A phenylalanine on one of the helices of the target, an HPr domain-containing protein from Paenibacillus, was the most distinctive residue of the binding site. A 63-residue helical minibinder was varied against this site. All structures were computed, and each outcome reflects a prediction about the interface, not a measured affinity.

Target sequence: MEKTFTVTNEDGFHARPATALVNTAKKFNADVSLAYNGKTVSMKSFLGVVKLGIQKGAVITFIAEGEQAAEAIEGLSETMTKEGLGE

Starting binder sequence: MSEKELRRKLKALAKEKTKSKRLREIIVKTGVAVYDHLKGLSDDELKASFSLVADDVIEEANN

Structure prediction before any mutation:
């Protein structure tokens, strides 16, 4: 299950929003990945997420598989909105 | 904050995550390596973000 966002905040996925997103992904019994610019990392790895260097204007995709895949995508979408990160 | 001040704070936080001296050293070194992401955080934000760094290191050590 996948959902694509465009990052709209000025600072991108810096430590604070990355923490919120990683913690969200960790709540669900699903394999959750973040795809950007031809790279895919686990959405449950803070270092993986911040090292992608996601900035304003980036087009990213959350990919979830498993029992709670839909819940994971919905939770990540909610966190993206709450943190003002993108649409 | 300075890198030296960040390292001191990370050493204290790493003690909360594991008793392993080797893993604590790796966790602190890893946190310093991402200094630009951590330097502007409040103490509460740093604790939250660094806990995830520690989790990454500990999980990698188990693999």
């Amino acid at each position: 299950m996948e959902k694509t966002f465009t990052v709209t905040n000025e600072d991108g996925f810096h430590a604070r929003p990355a923490t919120a997103l990683v913690n969200t992904a960790k709540k669900f019994n699903a394999d959750v990945s973040l795809a950007y610019n031809g790279k895919t990392v686990s959405m449950k790895s803070f270092l993986g997420v911040v090292k992608l260097g996601i900035q304003k204007g980036a087009v990213i995709t959350f990919i979830a598989e498993g029992e709670q895949a839909a819940e994971a995508i919905e939770g990540l979408s909610e966190t993206m909105t709450k943190e003002g990160l993108g649409e | 904050m300075s890198e030296k001040e960040l390292r001191r704070k990370l050493k204290a936080l790493a003690k909360e995550k594991t008793k392993s001296k080797r893993l604590r050293e790796i966790i602190v070194k890893t946190g310093v390596a991402v200094y630009d992401h951590l330097k502007g955080l409040s103490d509460d934000e740093l604790k939250a973000s660094f806990s995830l760094v520690a989790d990454d290191v500990i999980e990698e050590a188990n693999n």

In the starting model, the binder's third helix lay across target Phe46 and reached Arg16, Thr19 and Lys26, while Thr30 of its second helix rested on target Leu47. All mutations were in the binder. Each variant was built from and compared with the reference, the best design up to that point.

## Variant 1: Leu38Ile

Predicted binding after Leu38Ile was worse than that of the reference. Leu38, in the second helix, only grazed target Ala15, whereas isoleucine packed against it. The closer contact did not explain the loss, although a β-branched side chain may have suited the helix less well.

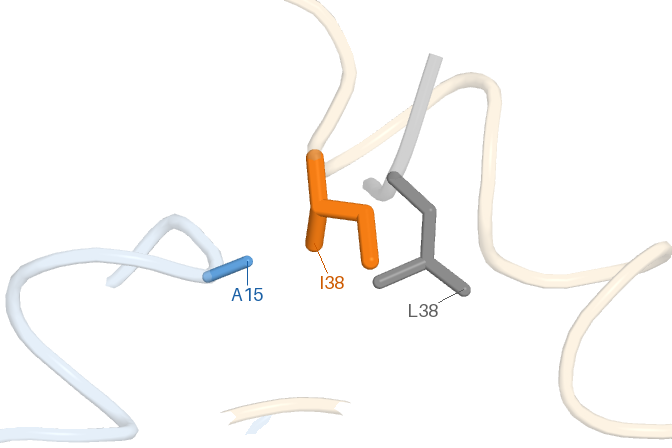
Leu38Ile beside target Ala15, with the old side chain in gray, the new one in orange and the target in blue. In every panel, a dashed line is a polar contact in that particular model; the text follows the consensus of the predictions, so the two can differ.

## Variant 2: Ala48Ile

The Ala48Ile variant was expected to bind more weakly than the reference. Ala48, in the third helix, lightly touched target Thr19. Isoleucine brushed both Thr19 and Asn23, and binder Leu38 settled against target Ala15. The added hydrophobic bulk apparently found little to pack against beside these polar residues.

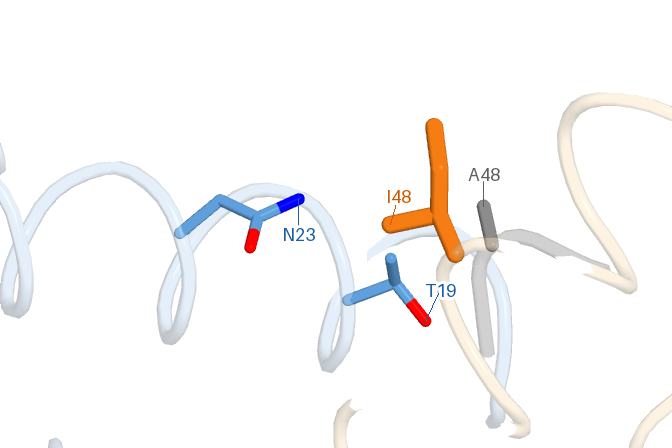
Ala48Ile with target Thr19 and Asn23.

## Variant 3: Asp55Glu

Asp55Glu was predicted to leave binding essentially unchanged, and the reference was kept. Both acids formed a salt bridge from the third helix to target Lys26. The flexible lysine could probably accommodate either length of side chain.

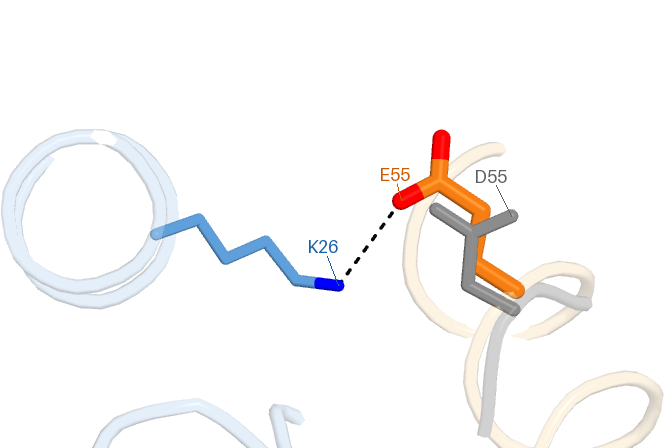
Asp55Glu with target Lys26.

## Variant 4: Val34His

With Val34His in place, modelled binding stayed about level. Histidine turned a marginal contact between the second helix and target Leu47 into steady packing. Any benefit may have been offset by placing a polar ring against a hydrophobic side chain, and valine was retained.

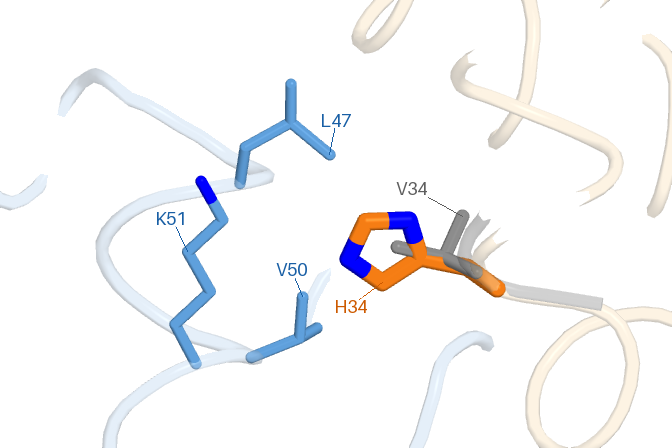
Val34His with target Leu47, Val50 and Lys51.

## Variant 5: Leu52Ile

The Leu52Ile variant was predicted to perform far worse than the reference. Leu52, in the third helix, had nestled among target Thr19, Val22, Asn23, Lys26 and Phe46. With isoleucine, the binder could not be placed reliably. Since the two residues are isomers, the result suggested that side-chain shape mattered here beyond hydrophobicity.

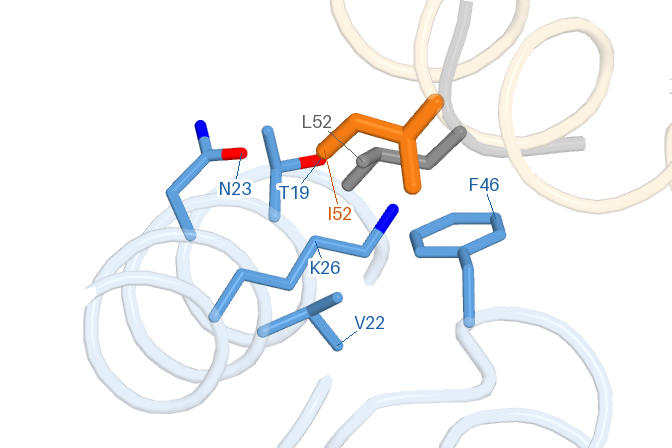
Leu52Ile among target Thr19, Val22, Asn23, Lys26 and Phe46.

## Variant 6: Asp56Leu

Computed binding after Asp56Leu was far worse than that of the reference. Asp56, in the third helix, had packed against target Ser45 and Leu47 and hydrogen-bonded to Ser45 and the backbone of Phe46 and Leu47. A carboxylate suits such a spot, where a helix begins and its amide groups lack partners. Leucine cannot accept hydrogen bonds through its side chain, which probably explained why no dependable complex emerged.

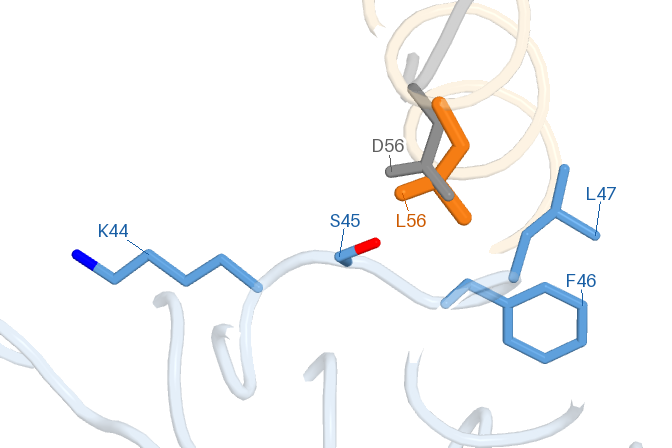
Asp56Leu with target Lys44, Ser45, Phe46 and Leu47.

## Variant 7: Ser49Gln

For Ser49Gln, binding was expected to be much weaker than the reference's. Ser49, in the third helix, had hydrogen-bonded to target Thr19 while lying against Phe46. The glutamine variant gave no trustworthy binding geometry. Although also polar, glutamine was probably too long for the space.

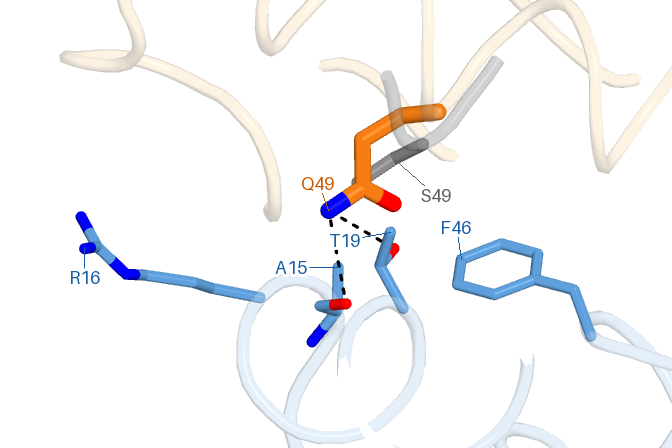
Ser49Gln with target Ala15, Arg16, Thr19 and Phe46.

## Variant 8: His37Gln

His37Gln was predicted to enhance binding and was carried into a new reference. His37, in the second helix, had made only glancing contact with target Ala15 and Val50. Glutamine formed a hydrogen bond to the Ala15 backbone, plausibly because its flexible side chain could position an amide where the rigid ring had found no partner.

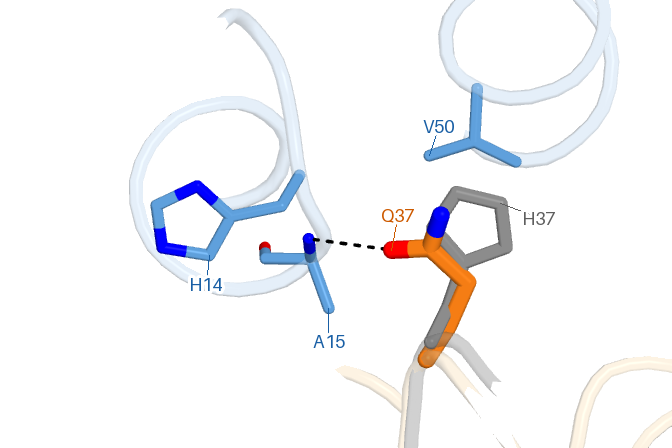
His37Gln with target His14, Ala15 and Val50.

## Variant 9: Glu3Arg

With Glu3Arg in place, predicted binding fell. Neither residue at this first-helix position made lasting contact with the target. Elsewhere, the hydrogen bonds from binder Gln37 to target Ala15 and from binder Asp56 to target Ser45 disappeared, while Leu38 gained packing on Ala15 and Asp56 on Phe46. The lost bonds may have accounted for the decline, but how the distant charge reversal caused these shifts was unclear.

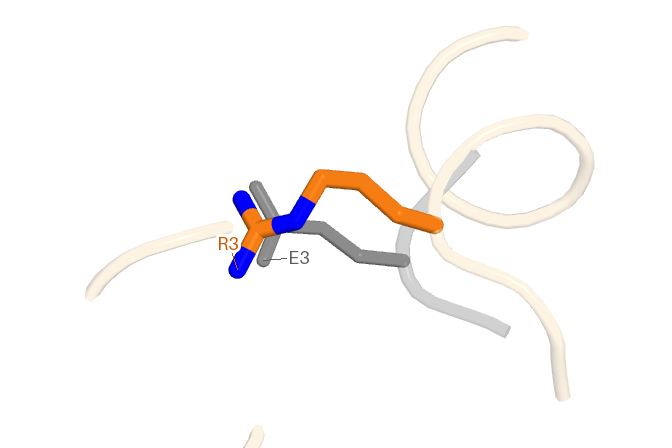
Glu3Arg, with the old binder laid onto the new pose and no target residue near enough to be drawn.

## Variant 10: Lys17Gln

The Lys17Gln variant performed better than the reference in the predictions and replaced it. The mutation removed a positive charge from the first helix, but neither side chain engaged the target consistently. The contacts therefore did not explain the gain.

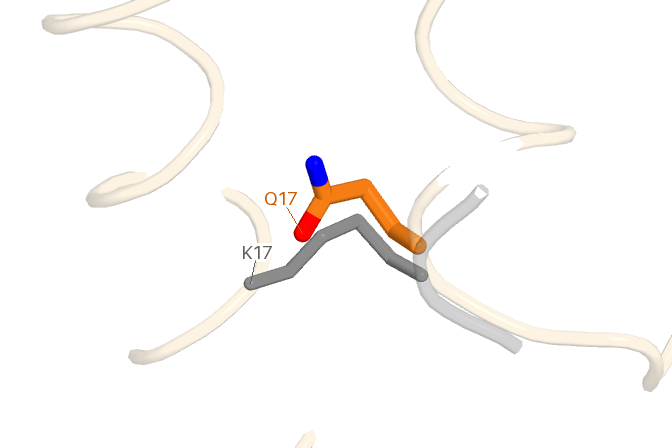
Lys17Gln, with no target residue close enough to be drawn.

## Variant 11: Gln37Asn and Glu45Lys

Predicted binding after Gln37Asn and Glu45Lys together was far worse than that of the reference. Binder Gln37 had bonded to the target Ala15 backbone and by now also packed on Val50, whereas the shorter asparagine only skimmed His14, Ala15 and Val50. In the third helix, Lys45 still lay against target Arg16, but replaced the Glu45 salt bridge with a pairing of like charges.

Binder Leu41, a loop residue that had packed on target Ala15 and Arg16 in the reference, lost both, while binder Val53 gained contact with target Leu47. Either mutation could have been harmful, and their effects could not be separated.

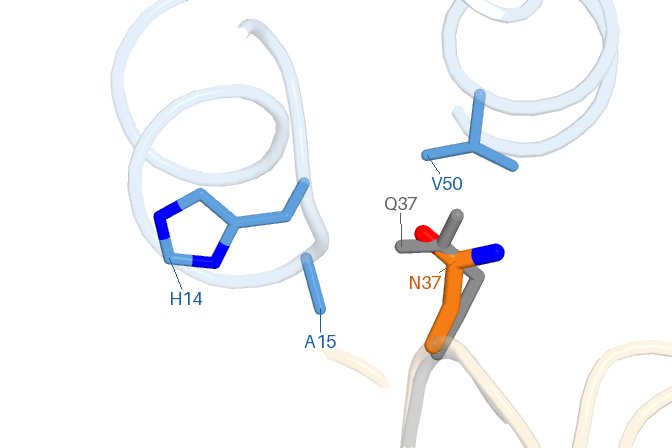
Gln37Asn with target His14, Ala15 and Val50.

## Variant 12: Gln37His and Leu52Phe

The variant combining Gln37His and Leu52Phe was expected to bind far more weakly than the reference. His37 packed on target Ala15 and Val50 without the backbone hydrogen bond. Phe52 met the same target residues as leucine had, but binder Asp55 lost its salt bridge to target Lys26, and binder Leu41 left target Ala15. The larger ring may have displaced the helix. However, histidine had already ranked below glutamine at position 37, so the loss could not be assigned to Leu52Phe alone.

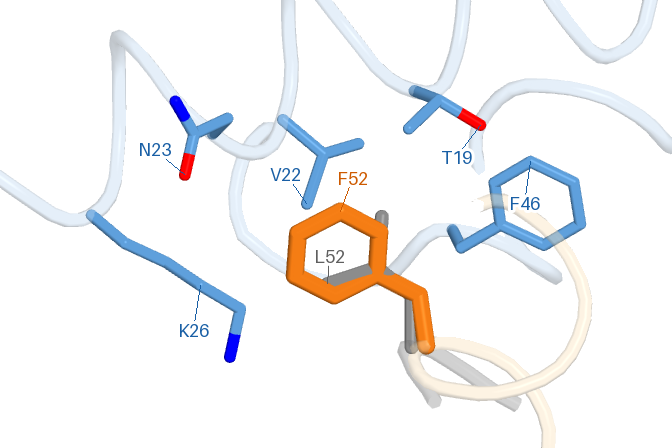
Leu52Phe among target Thr19, Val22, Asn23, Lys26 and Phe46.

## Variant 13: Val53Ala

Val53Ala was predicted to reduce binding sharply. Val53, in the third helix, had packed on target Phe46, and alanine touched both Phe46 and Leu47. Binder Gln37 shifted its packing from target Val50 to His14, binder Leu41 lost target Ala15, and the bridge from binder Asp55 to target Lys26 broke. Valine's bulk may thus have held the helix at a spacing that supported the surrounding contacts.

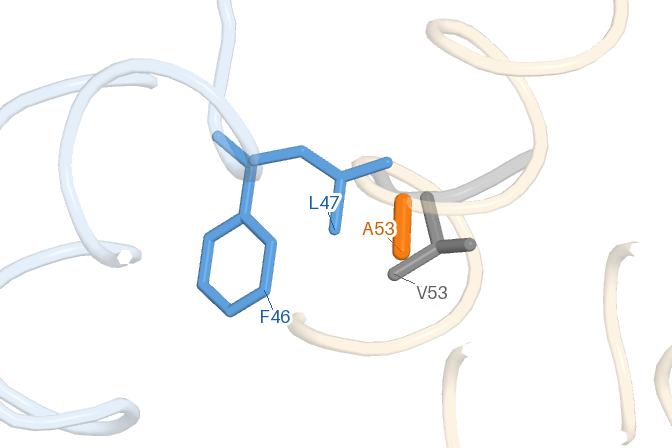
Val53Ala with target Phe46 and Leu47.

## Variant 14: Val53Asn

With Val53Asn in place, modelled binding fell steeply, and the binder's position became uncertain. Asparagine is close to valine in size but offered a polar amide where valine had covered target Phe46. Together with the alanine result, this suggested that the position needed both bulk and hydrophobicity.

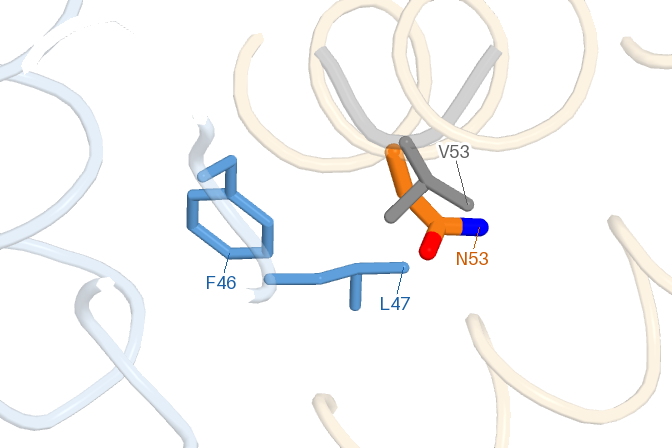
Val53Asn with target Phe46 and Leu47.

## Variant 15: Ser49Ile

The Ser49Ile variant was computed to perform far worse than the reference. Isoleucine packed on target Ala15, Thr19 and Phe46 but gave up serine's hydrogen bond to Thr19. Binder Gln37, Leu41 and Glu45 also lost their packing on target Val50, Ala15 and Arg16, respectively. As with glutamine, the larger side chain probably crowded a close approach between the proteins.

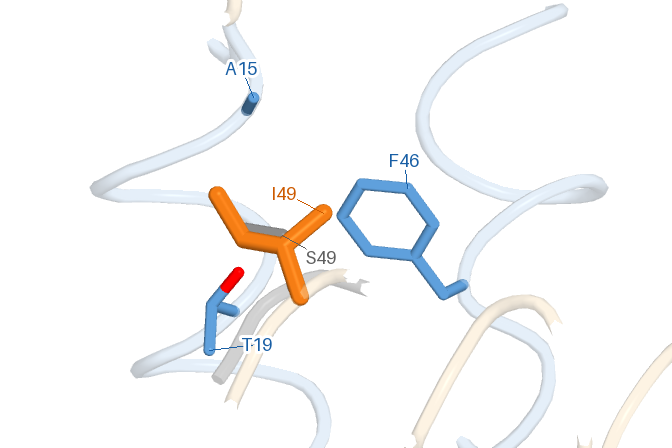
Ser49Ile with target Ala15, Thr19 and Phe46.

## Variant 16: Ile26Arg and Ile27Met

Predicted binding after Ile26Arg and Ile27Met was better than that of the reference, and both were kept. Neither of these second-helix positions held a steady contact with the target before or after. An effect on the binder's own fold was possible, but the contacts gave no explanation, and neither mutation was tested alone.

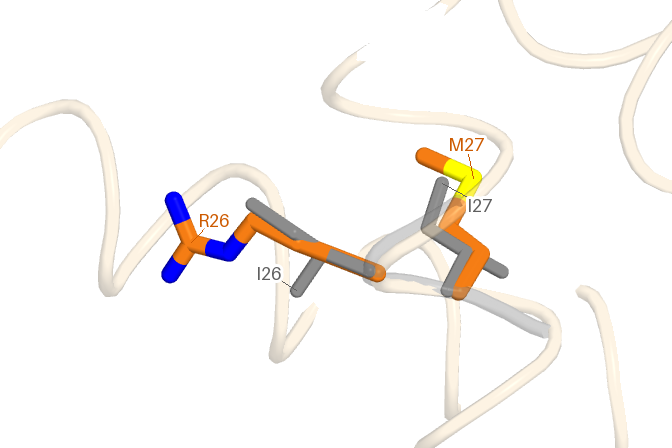
Ile26Arg and Ile27Met, with no target residue close enough to be drawn.

## The final design

The best design overall carried Lys17Gln, Ile26Arg, Ile27Met and His37Gln. It was predicted to bind far better than the starting design, with a confidently modelled interface.

Final binder sequence: MSEKELRRKLKALAKEQTKSKRLRERMVKTGVAVYDQLKGLSDDELKASFSLVADDVIEEANN

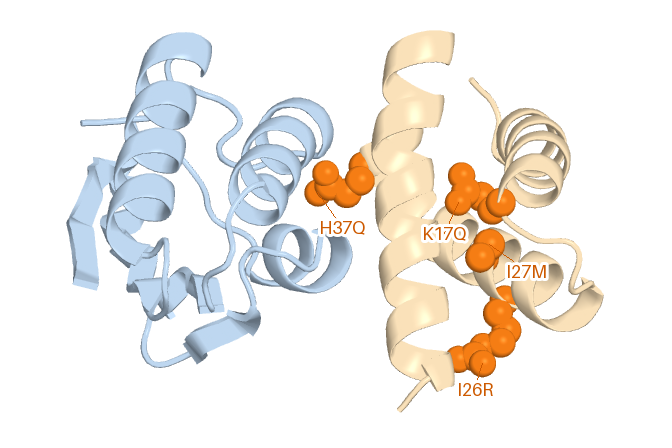
The final complex, with the target in pale blue, the binder in pale orange and the side chains that differ from the start as orange spheres.

## What the predictions favored

The predictions favored a close fit of the binder's third helix around target Phe46: a small serine at position 49 bonding to Thr19, leucine at 52 beside Val22, hydrophobic valine at 53, and aspartate at 56 bonding to Ser45 and the adjoining backbone. Acids at binder positions 45 and 55 paired with target Arg16 and Lys26, and either aspartate or glutamate served at 55. Glutamine was preferred at binder position 37, where it reached the target Ala15 backbone. Binder Thr30, on target Leu47, and Leu41, on Ala15 and Arg16, completed the interface but were not varied.

The predictions argued against larger residues at binder position 49, isoleucine at 38, 48 or 52, a smaller or polar residue at 53, and a hydrophobic replacement at 56. Added packing alone did not raise predicted binding, whereas mutations away from the interface moved it in both directions for reasons that remained unclear.